The starting design was an antibody Fv set against a largely helical surface of a bacterial transglycosylase SLT domain-containing protein.

Target: MNVWLAIWRILDFASFVEIPQEQVQIAESVCSYEWEDSDCVEALGIVWCESLGNPRVYNGVDHGHFQVNEFYWANVFGKKTWAKRYDISTNTAMAHHIYNTKGAWRLWTCGRK

Starting design: VH: QVQLQESGPGLVKPSETLSLTCTVSGFSVKGRSWHWVRQAPGKGLEWLGVILDVEDEYYNTPFTSRLTISVDTSKNQFSLKLSSVTAADTAVYYCARLKKPNQWHWGQGTLVTVSS VL: EIVLTQSPDFQSVTPKEKVTITCRASQSVENYFHWYQQKPDQSPKLLIKHTTPFSSGIPSRFSGSGSGTDFTLTINSLEAEDAATYYCQQVFELTVTFGQGTKLEIK

A model of the two together, with the target as the first chain:
């Protein structure tokens, strides 16, 4: 999925662009990490589908722009890291580590589509 | 191209702290996940821990009280300190990066011997 | 902790023969399982991702099978360059673990 690229191209061709600073920071954080063959495009697609790029989303069990699941991951990462779960860099780092270790987007609801 | 090179003393006395540094070339150490793995003579590989960001570290359970992994962004290095070592800590130590799912990029490895 | 137990620990093998290495996990790791090859004085290299050779550079004589708790690495026609130590690895948990290794030597 090419959500960020599609948004950029559509808005740019419409002759004006207003992309929230926070979503730019999320895209830059996500794309600063090495992902599988499609650079960061799949990861951004997951972020958009999970949270619409909002780093403060909480659904009762999932946290931040990657919707990192508390039941599976809070104890694994430990109290210090988990306390920062809404920080853009920390949320991205947790998701990156999970994906790079397990090799599957199907761990996310949005990765099963 | 990214290269990882371990450095540090090859001999450490029991009860002291084992200290190793991994120098990263061709790629920034900041904002990345960096691992330490070791292999005792005649034994299998043992994952020690990872630093997910310059201050977000996660260790294998037996090592949580003795292991510290840290990053020095100014020197583009990350490091391992393992306190209170014994002969059981004698091993080849590898620094490593998990580049992509299931793709480790390893350093050359350095033998550390714990002996009086 | 998920313990991986390989069999055999060591095997002296003749070129052109079929070699089978097994790995048993202490609990199911589903398909979060891999095989590594380590030649002398080299770092381990990914050989098989679950059951599939990692890249086109991996000779077709290598194959993997299994899921859950019981996994097999097969070398269908051993070549001299395959003398190495082979490790299984699970990534079902983020605390990844490796098997103790299987060393293959040429007779």
């Amino acid at each position: 999925m090419n959500v960020w690229l599609a948004i950029w191209r559509i808005l740019d061709f419409a002759s004006f662009v207003e992309i929230p600073q926070e979503q730019v920071q999320i895209a830059e954080s996500v794309c600063s990490y090495e992902w599988e063959d499609s650079d960061c495009v799949e990861a951004l697609g997951i972020v958009w589908c999970e949270s619409l790029g909002n780093p403060r989303v909480y659904n009762g069990v999932d946290h931040g722009h990657f919707q990192v699941n508390e039941f599976y991951w809070a104890n694994v990462f430990g109290k210090k890291t988990w306390a920062k779960r809404y920080d853009i860099s920390t949320n991205t780092a947790m998701a990156h580590h999970i994906y790079n270790t397990k090799g599957a987007w199907r761990l996310w609801t949005c990765g099963r589509k | 191209q990214v290269q990882l090179q371990e450095s540090g003393p090859g001999l450490v006395k029991p009860s002291e702290t084992l200290s190793l540094t991994c120098t990263v070339s061709g790629f920034s150490v900041k904002g990345r996940s960096w691992h330490w793995v070791r292999q005792a003579p005649g034994k299998g590989l043992e994952w020690l821990g990872v630093i997910l960001d310059v201050e977000d570290e996660y260790y294998n359970t037996p090592f949580t009280s003795r292991l510290t992994i840290s990053v020095d962004t100014s020197k583009n290095q990350f490091s391992l300190k393992l306190s209170s070592v014994t002969a059981a800590d004698t091993a080849v130590y590898y620094c490593a990066r998990l580049k992509k799912p299931n793709q480790w990029h390893w350093g050359q490895g350095t033998l550390v011997t714990v002996s009086s | 902790e998920i313990v991986l137990t390989q069999s055999p620990d060591f095997q002296s093998v003749t070129p052109k023969e079929k070699v089978t290495i097994t790995c048993r996990a202490s609990q199911s790791v589903e398909n979060y399982f891999h095989w590594y090859q380590q030649k002398p004085d080299q770092s381990p290299k990914l050989l098989i991702k679950h059951t599939t050779p990692f890249s086109s550079g991996i000779p077709s004589r290598f194959s993997g099978s299994g899921s859950g708790t019981d996994f097999t690495l097969t070398i269908n026609s051993l070549e001299a360059e395959d003398a190495a130590t082979y490790y299984c690895q699970q990534v079902f948990e983020l605390t990844v673990t490796f098997g103790q290794g299987t060393k293959l030597e040429i007779k």

Binder residues are marked heavy or light, unmarked residues belong to the target, and numbering is sequential along each chain. Both CDR3 loops gathered around the target's Y99 to G103 stretch, with light L94 also nestled among W73, V76, F77 and I98. CDR-L1 reached R106, CDR-H2 lay against V76, F77, T81 and H97, and heavy R97 and heavy K100 paired with the acidic E34 and D37. All structures and binding outcomes here were computed from modeled complexes, and none was measured.

Light E93->G removed a CDR-L3 side chain that only grazed K102. Think of this edit as a large downgrade to predicted binding. The variant could not be placed reliably on the target. So faint a contact does not explain the loss, though glycine may have loosened the loop.

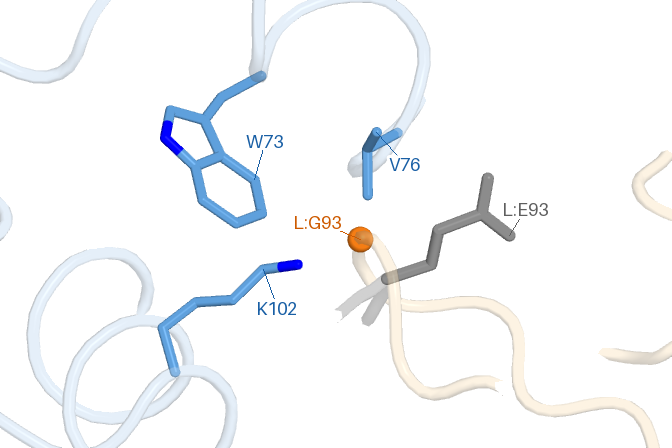
Light E93->G near W73, V76 and K102, with the old side chain gray, the new one orange and target residues blue. Each close-up shows one of several predicted models, with close polar atoms joined by dashes; the text follows the consensus of the predictions, so the two can differ.

Heavy L98->Q replaced a CDR-H3 leucine that lay against N100 and hydrogen-bonded to it through the leucine's backbone. The variant showed reduced predicted binding, and its position was uncertain. Glutamine has the same backbone groups, so the leucine's shape or nonpolar surface probably mattered.

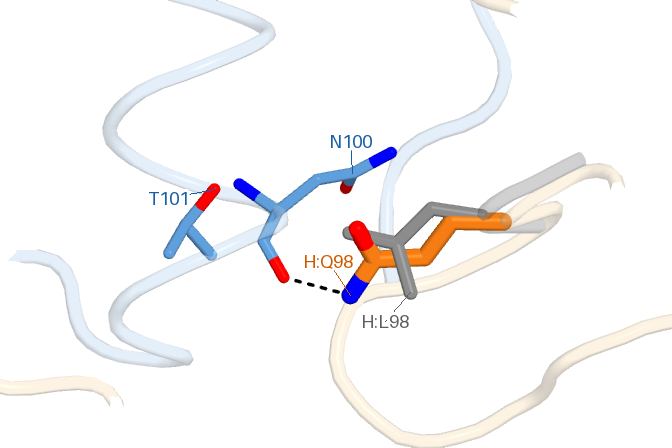
Heavy L98->Q beside N100 and T101.

Light V91->T altered a CDR-L3 valine that rested on T101 while its backbone bonded to K102. Our model estimated that the edit boosted binding. Threonine kept those contacts and added a hydrogen bond to the T101 backbone. Elsewhere, heavy N102 gained bonds to the backbone of N100 and T101, and light K49 to that of G103. A hydroxyl on a valine-sized side chain likely suited this exposed backbone. The variant became the parent sequence, the best design so far and the base for further edits.

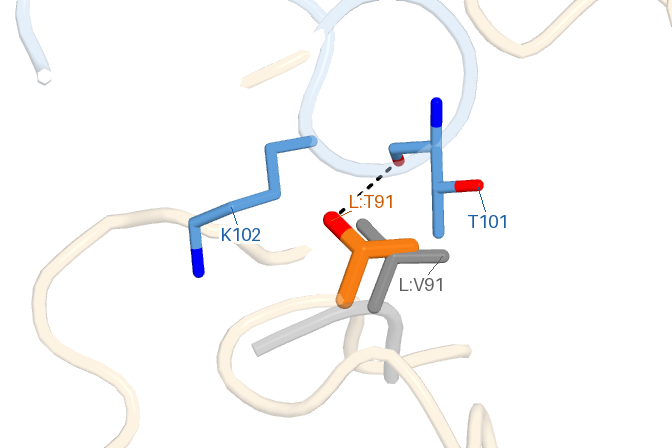
Light V91->T beside T101 and K102.

Heavy P101->G removed a CDR-H3 ring that fitted against E36, Y99, N100 and G103. According to the prediction, this made the binder far worse at holding the target. No dependable pose emerged, plausibly because glycine offers neither proline's surface nor its rigidity.

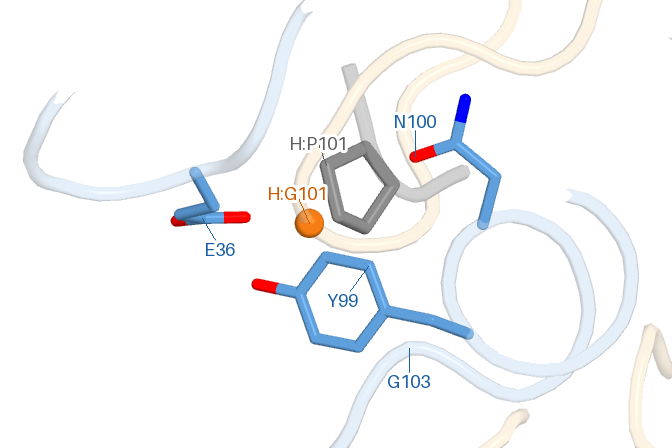
Heavy P101->G, overlaid on the parent's pose, with E36, Y99, N100 and G103.

Heavy P101->K put a long, positive side chain where the same ring met the acidic E36 and its neighbors. When it was introduced into the parent sequence, predicted binding declined sharply. The complex was poorly defined, and any charge attraction apparently could not make up for the ring.

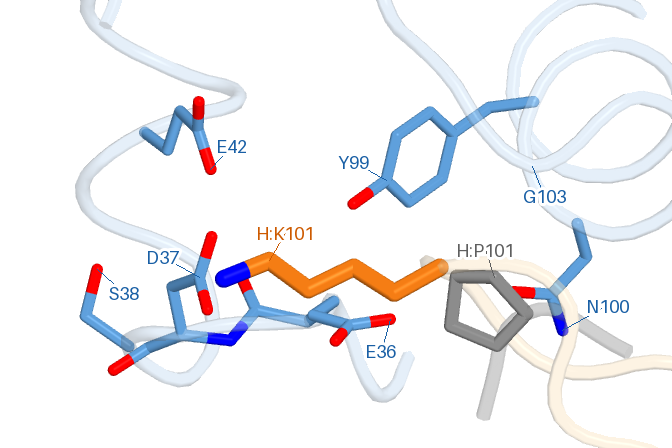
Heavy P101->K, overlaid on the parent's pose, with nearby residues including E36, D37, Y99 and N100.

Light Y32->I exchanged a CDR-L1 tyrosine that leaned on K102 and R106 and hydrogen-bonded to the latter. Think of it as a major downgrade to modeled binding. No trustworthy placement was found. Isoleucine lacks both the aromatic face and the hydroxyl, which probably suited those long, basic side chains.

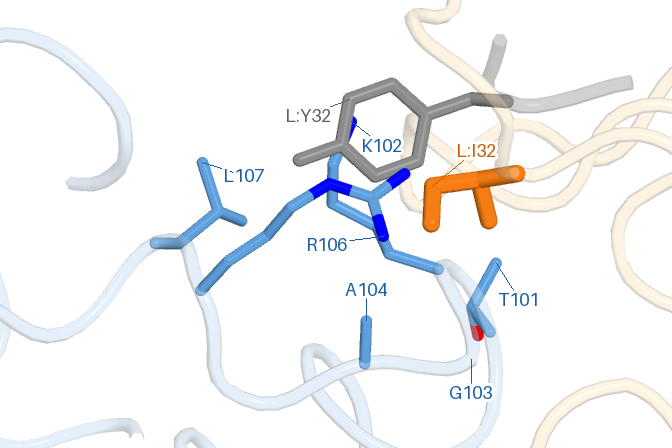
Light Y32->I, overlaid on the parent's pose, with nearby residues including K102 and R106.

Heavy P101->S substituted a small polar residue for the proline touching E36, Y99, N100 and G103. The variant showed greatly reduced predicted binding. Serine only brushed N100 and G103. Heavy K99 and heavy K100 picked up packing on E36 and Y99, respectively, but heavy L98 lost its packing on N100, and the bonds from heavy N102 to N100 and light K49 to G103 disappeared. Together with glycine and lysine, this suggested that proline both filled the site and shaped the loop.

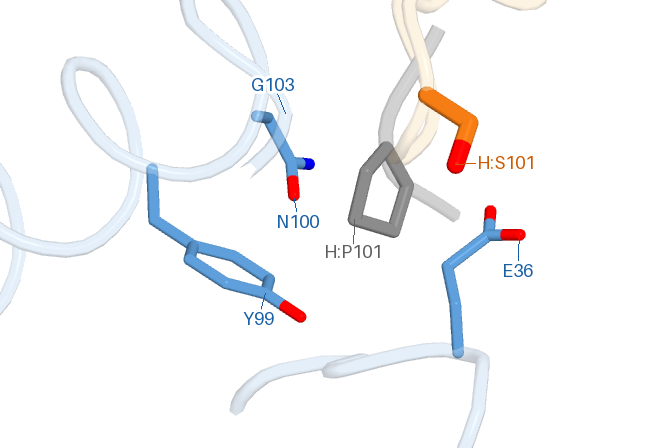
Heavy P101->S with E36, Y99, N100 and G103.

Heavy R97->H changed the CDR-H3 arginine that formed a salt bridge with E34. Our model estimated that binding was essentially unchanged, and the edit was not kept. Histidine hydrogen-bonded to E34, perhaps compensating for the bridge, although heavy D56 lost its packing on T81 and heavy N102 its bonds to N100 and T101.

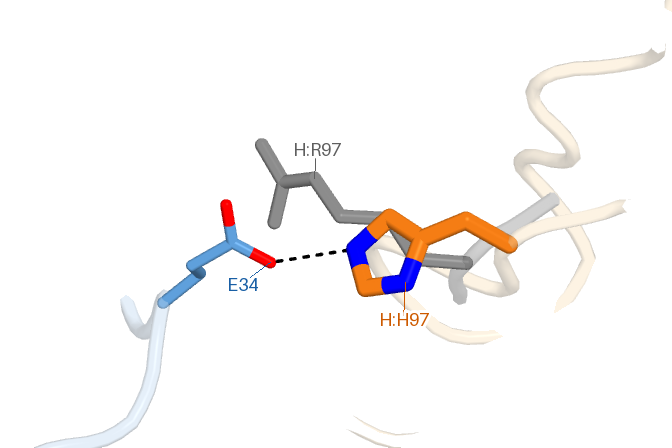
Heavy R97->H beside E34.

Light T91->L replaced the threonine that sat against T101 and bonded to both T101 and K102. According to the prediction, the binder became much worse at holding the target, with no reliable pose. Valine had been tolerated without a hydroxyl, so leucine's extra bulk or different branching was the likelier problem.

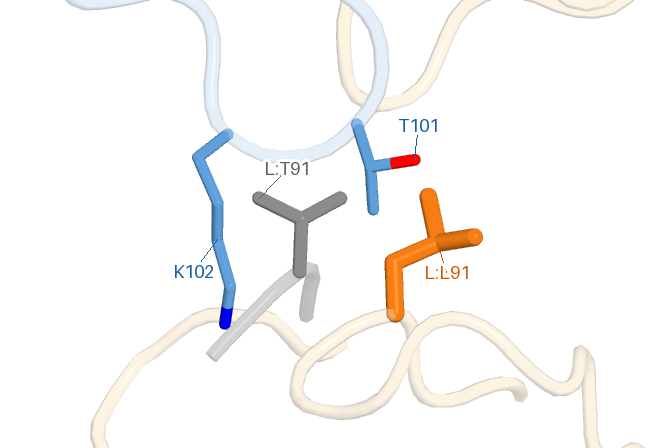
Light T91->L beside T101 and K102.

Heavy Y58->H swapped the CDR-H2 tyrosine resting against V76. With this edit in the parent sequence, computed binding fell steeply. The variant's placement was unclear, but a smaller, more polar ring may have covered this hydrophobic patch poorly.

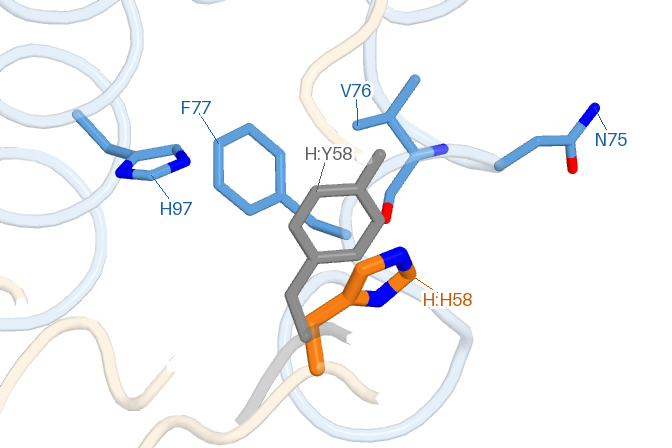
Heavy Y58->H with N75, V76, F77 and H97.

Light E93->K reversed the charge of the glutamate at the fringe of K102. Think of the reversal as a large downgrade to expected binding. No convincing complex resulted. Since glycine also fared badly, the negative charge may have helped near K102 or supported the loop, though the contacts alone could not settle this.

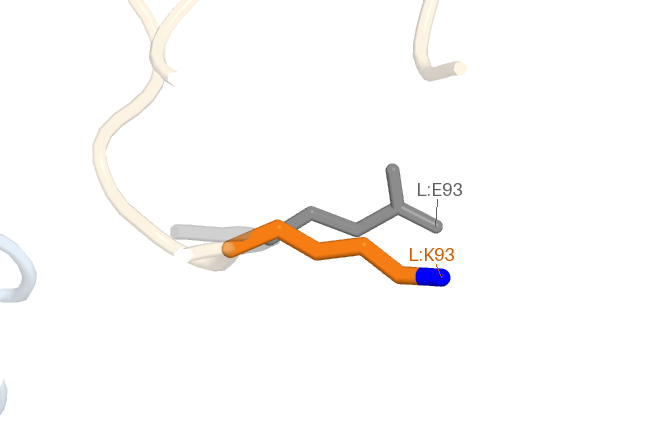
Light E93->K, overlaid on the parent's pose, with no target residue close enough to draw.

Heavy D56->I replaced a CDR-H2 aspartate that touched and hydrogen-bonded to T81 and formed a salt bridge with K84. The variant showed improved predicted binding and became the parent sequence. Isoleucine packed against T81 and T90, while heavy E55 lost its bond to K80 and heavy N102 its bonds to N100 and T101. Nonpolar contact with the threonines may have outweighed polar bonds that had to compete with water.

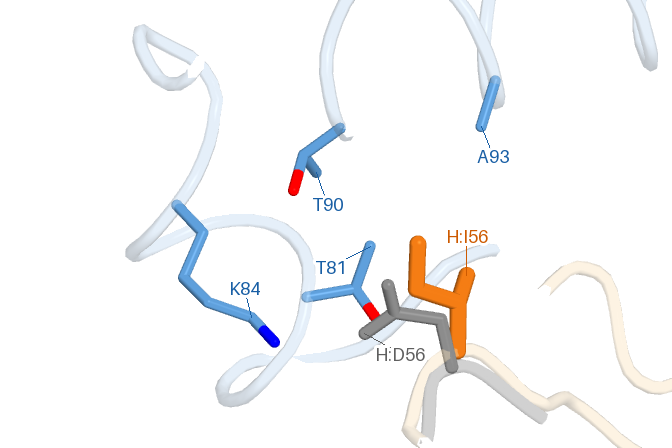
Heavy D56->I with T81, K84, T90 and A93.

Heavy L98->Q was applied to this new parent, in which the leucine still had its packing and backbone bond with N100. Our model estimated that the edit greatly diminished binding, leaving no well-defined pose. A loss in both backgrounds strengthened the inference that the leucine side chain mattered.

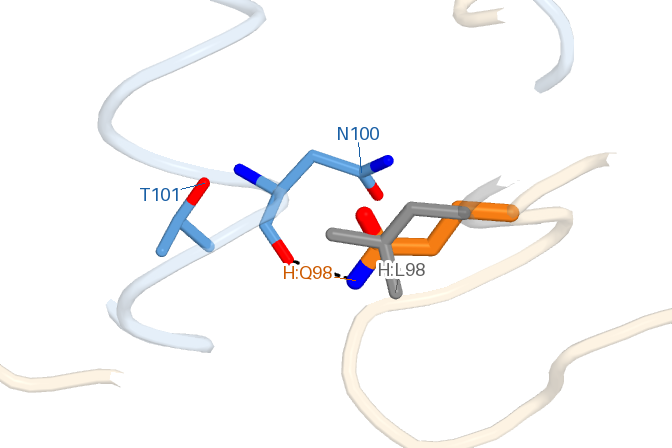
Heavy L98->Q with N100 and T101.

Heavy S33->D changed a CDR-H1 serine that scarcely reached H97. According to the prediction, this made the binder better at holding the target, and the edit was carried forward. Aspartate packed against H97 and hydrogen-bonded to H97 and N100. Its longer reach and carboxylate probably let it engage donors that serine had missed.

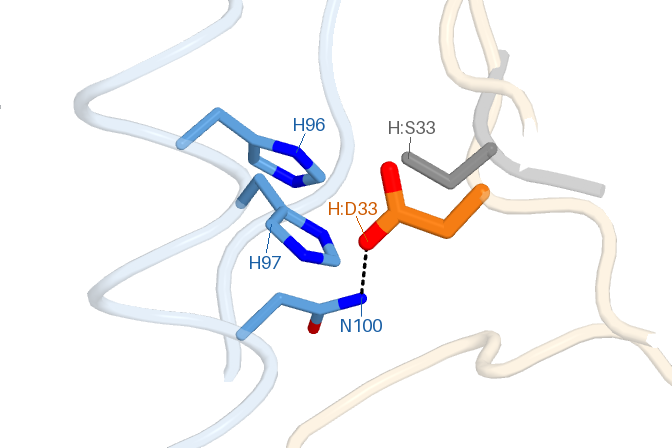
Heavy S33->D with H96, H97 and N100.

Heavy K100->R exchanged a CDR-H3 lysine that by then lay against E36. When it was introduced into the parent sequence, predicted binding held about steady, so lysine stayed. Arginine bonded to the W35 backbone, and heavy E57 gained a salt bridge with K80. Either positive side chain seemed acceptable beside this acidic loop.

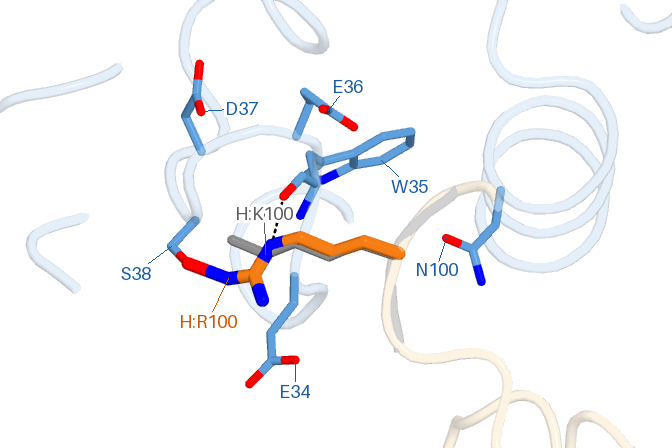
Heavy K100->R with nearby residues including E34, W35, E36 and D37.

The best design overall was light V91->T + heavy D56->I + heavy S33->D. It was predicted to bind far better than the start, through a confidently modeled interface.

Final design: VH: QVQLQESGPGLVKPSETLSLTCTVSGFSVKGRDWHWVRQAPGKGLEWLGVILDVEIEYYNTPFTSRLTISVDTSKNQFSLKLSSVTAADTAVYYCARLKKPNQWHWGQGTLVTVSS VL: EIVLTQSPDFQSVTPKEKVTITCRASQSVENYFHWYQQKPDQSPKLLIKHTTPFSSGIPSRFSGSGSGTDFTLTINSLEAEDAATYYCQQTFELTVTFGQGTKLEIK

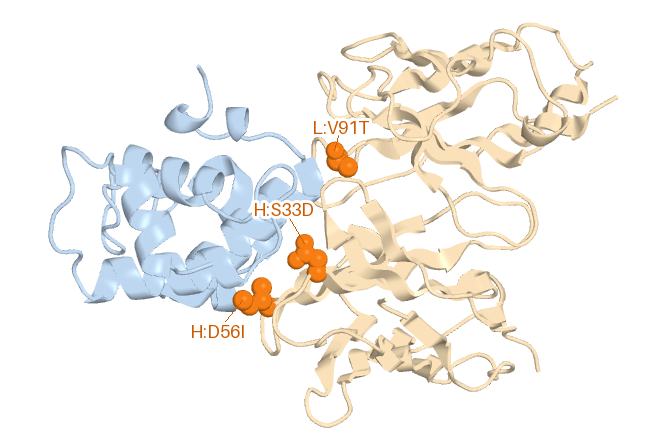
The final complex, with the target pale blue, the binder pale orange and side chains changed from the start as orange spheres.

For this target, the predictions favored a close fit around H97 to G103: aspartate at heavy 33 for hydrogen bonds, leucine at heavy 98 and proline at heavy 101 for packing, and a compact, polar threonine at light 91. Around that center they favored nonpolar isoleucine at heavy 56, tyrosines at heavy 58 and light 32, and glutamate at light 93. Light L94 sat in the hydrophobic patch but was never varied. The acidic loop was more forgiving, accepting arginine or histidine at heavy 97 and lysine or arginine at heavy 100. The predictions argued against replacing the proline or either tyrosine, putting glutamine at heavy 98, enlarging light 91 to leucine, and removing or reversing the charge at light 93.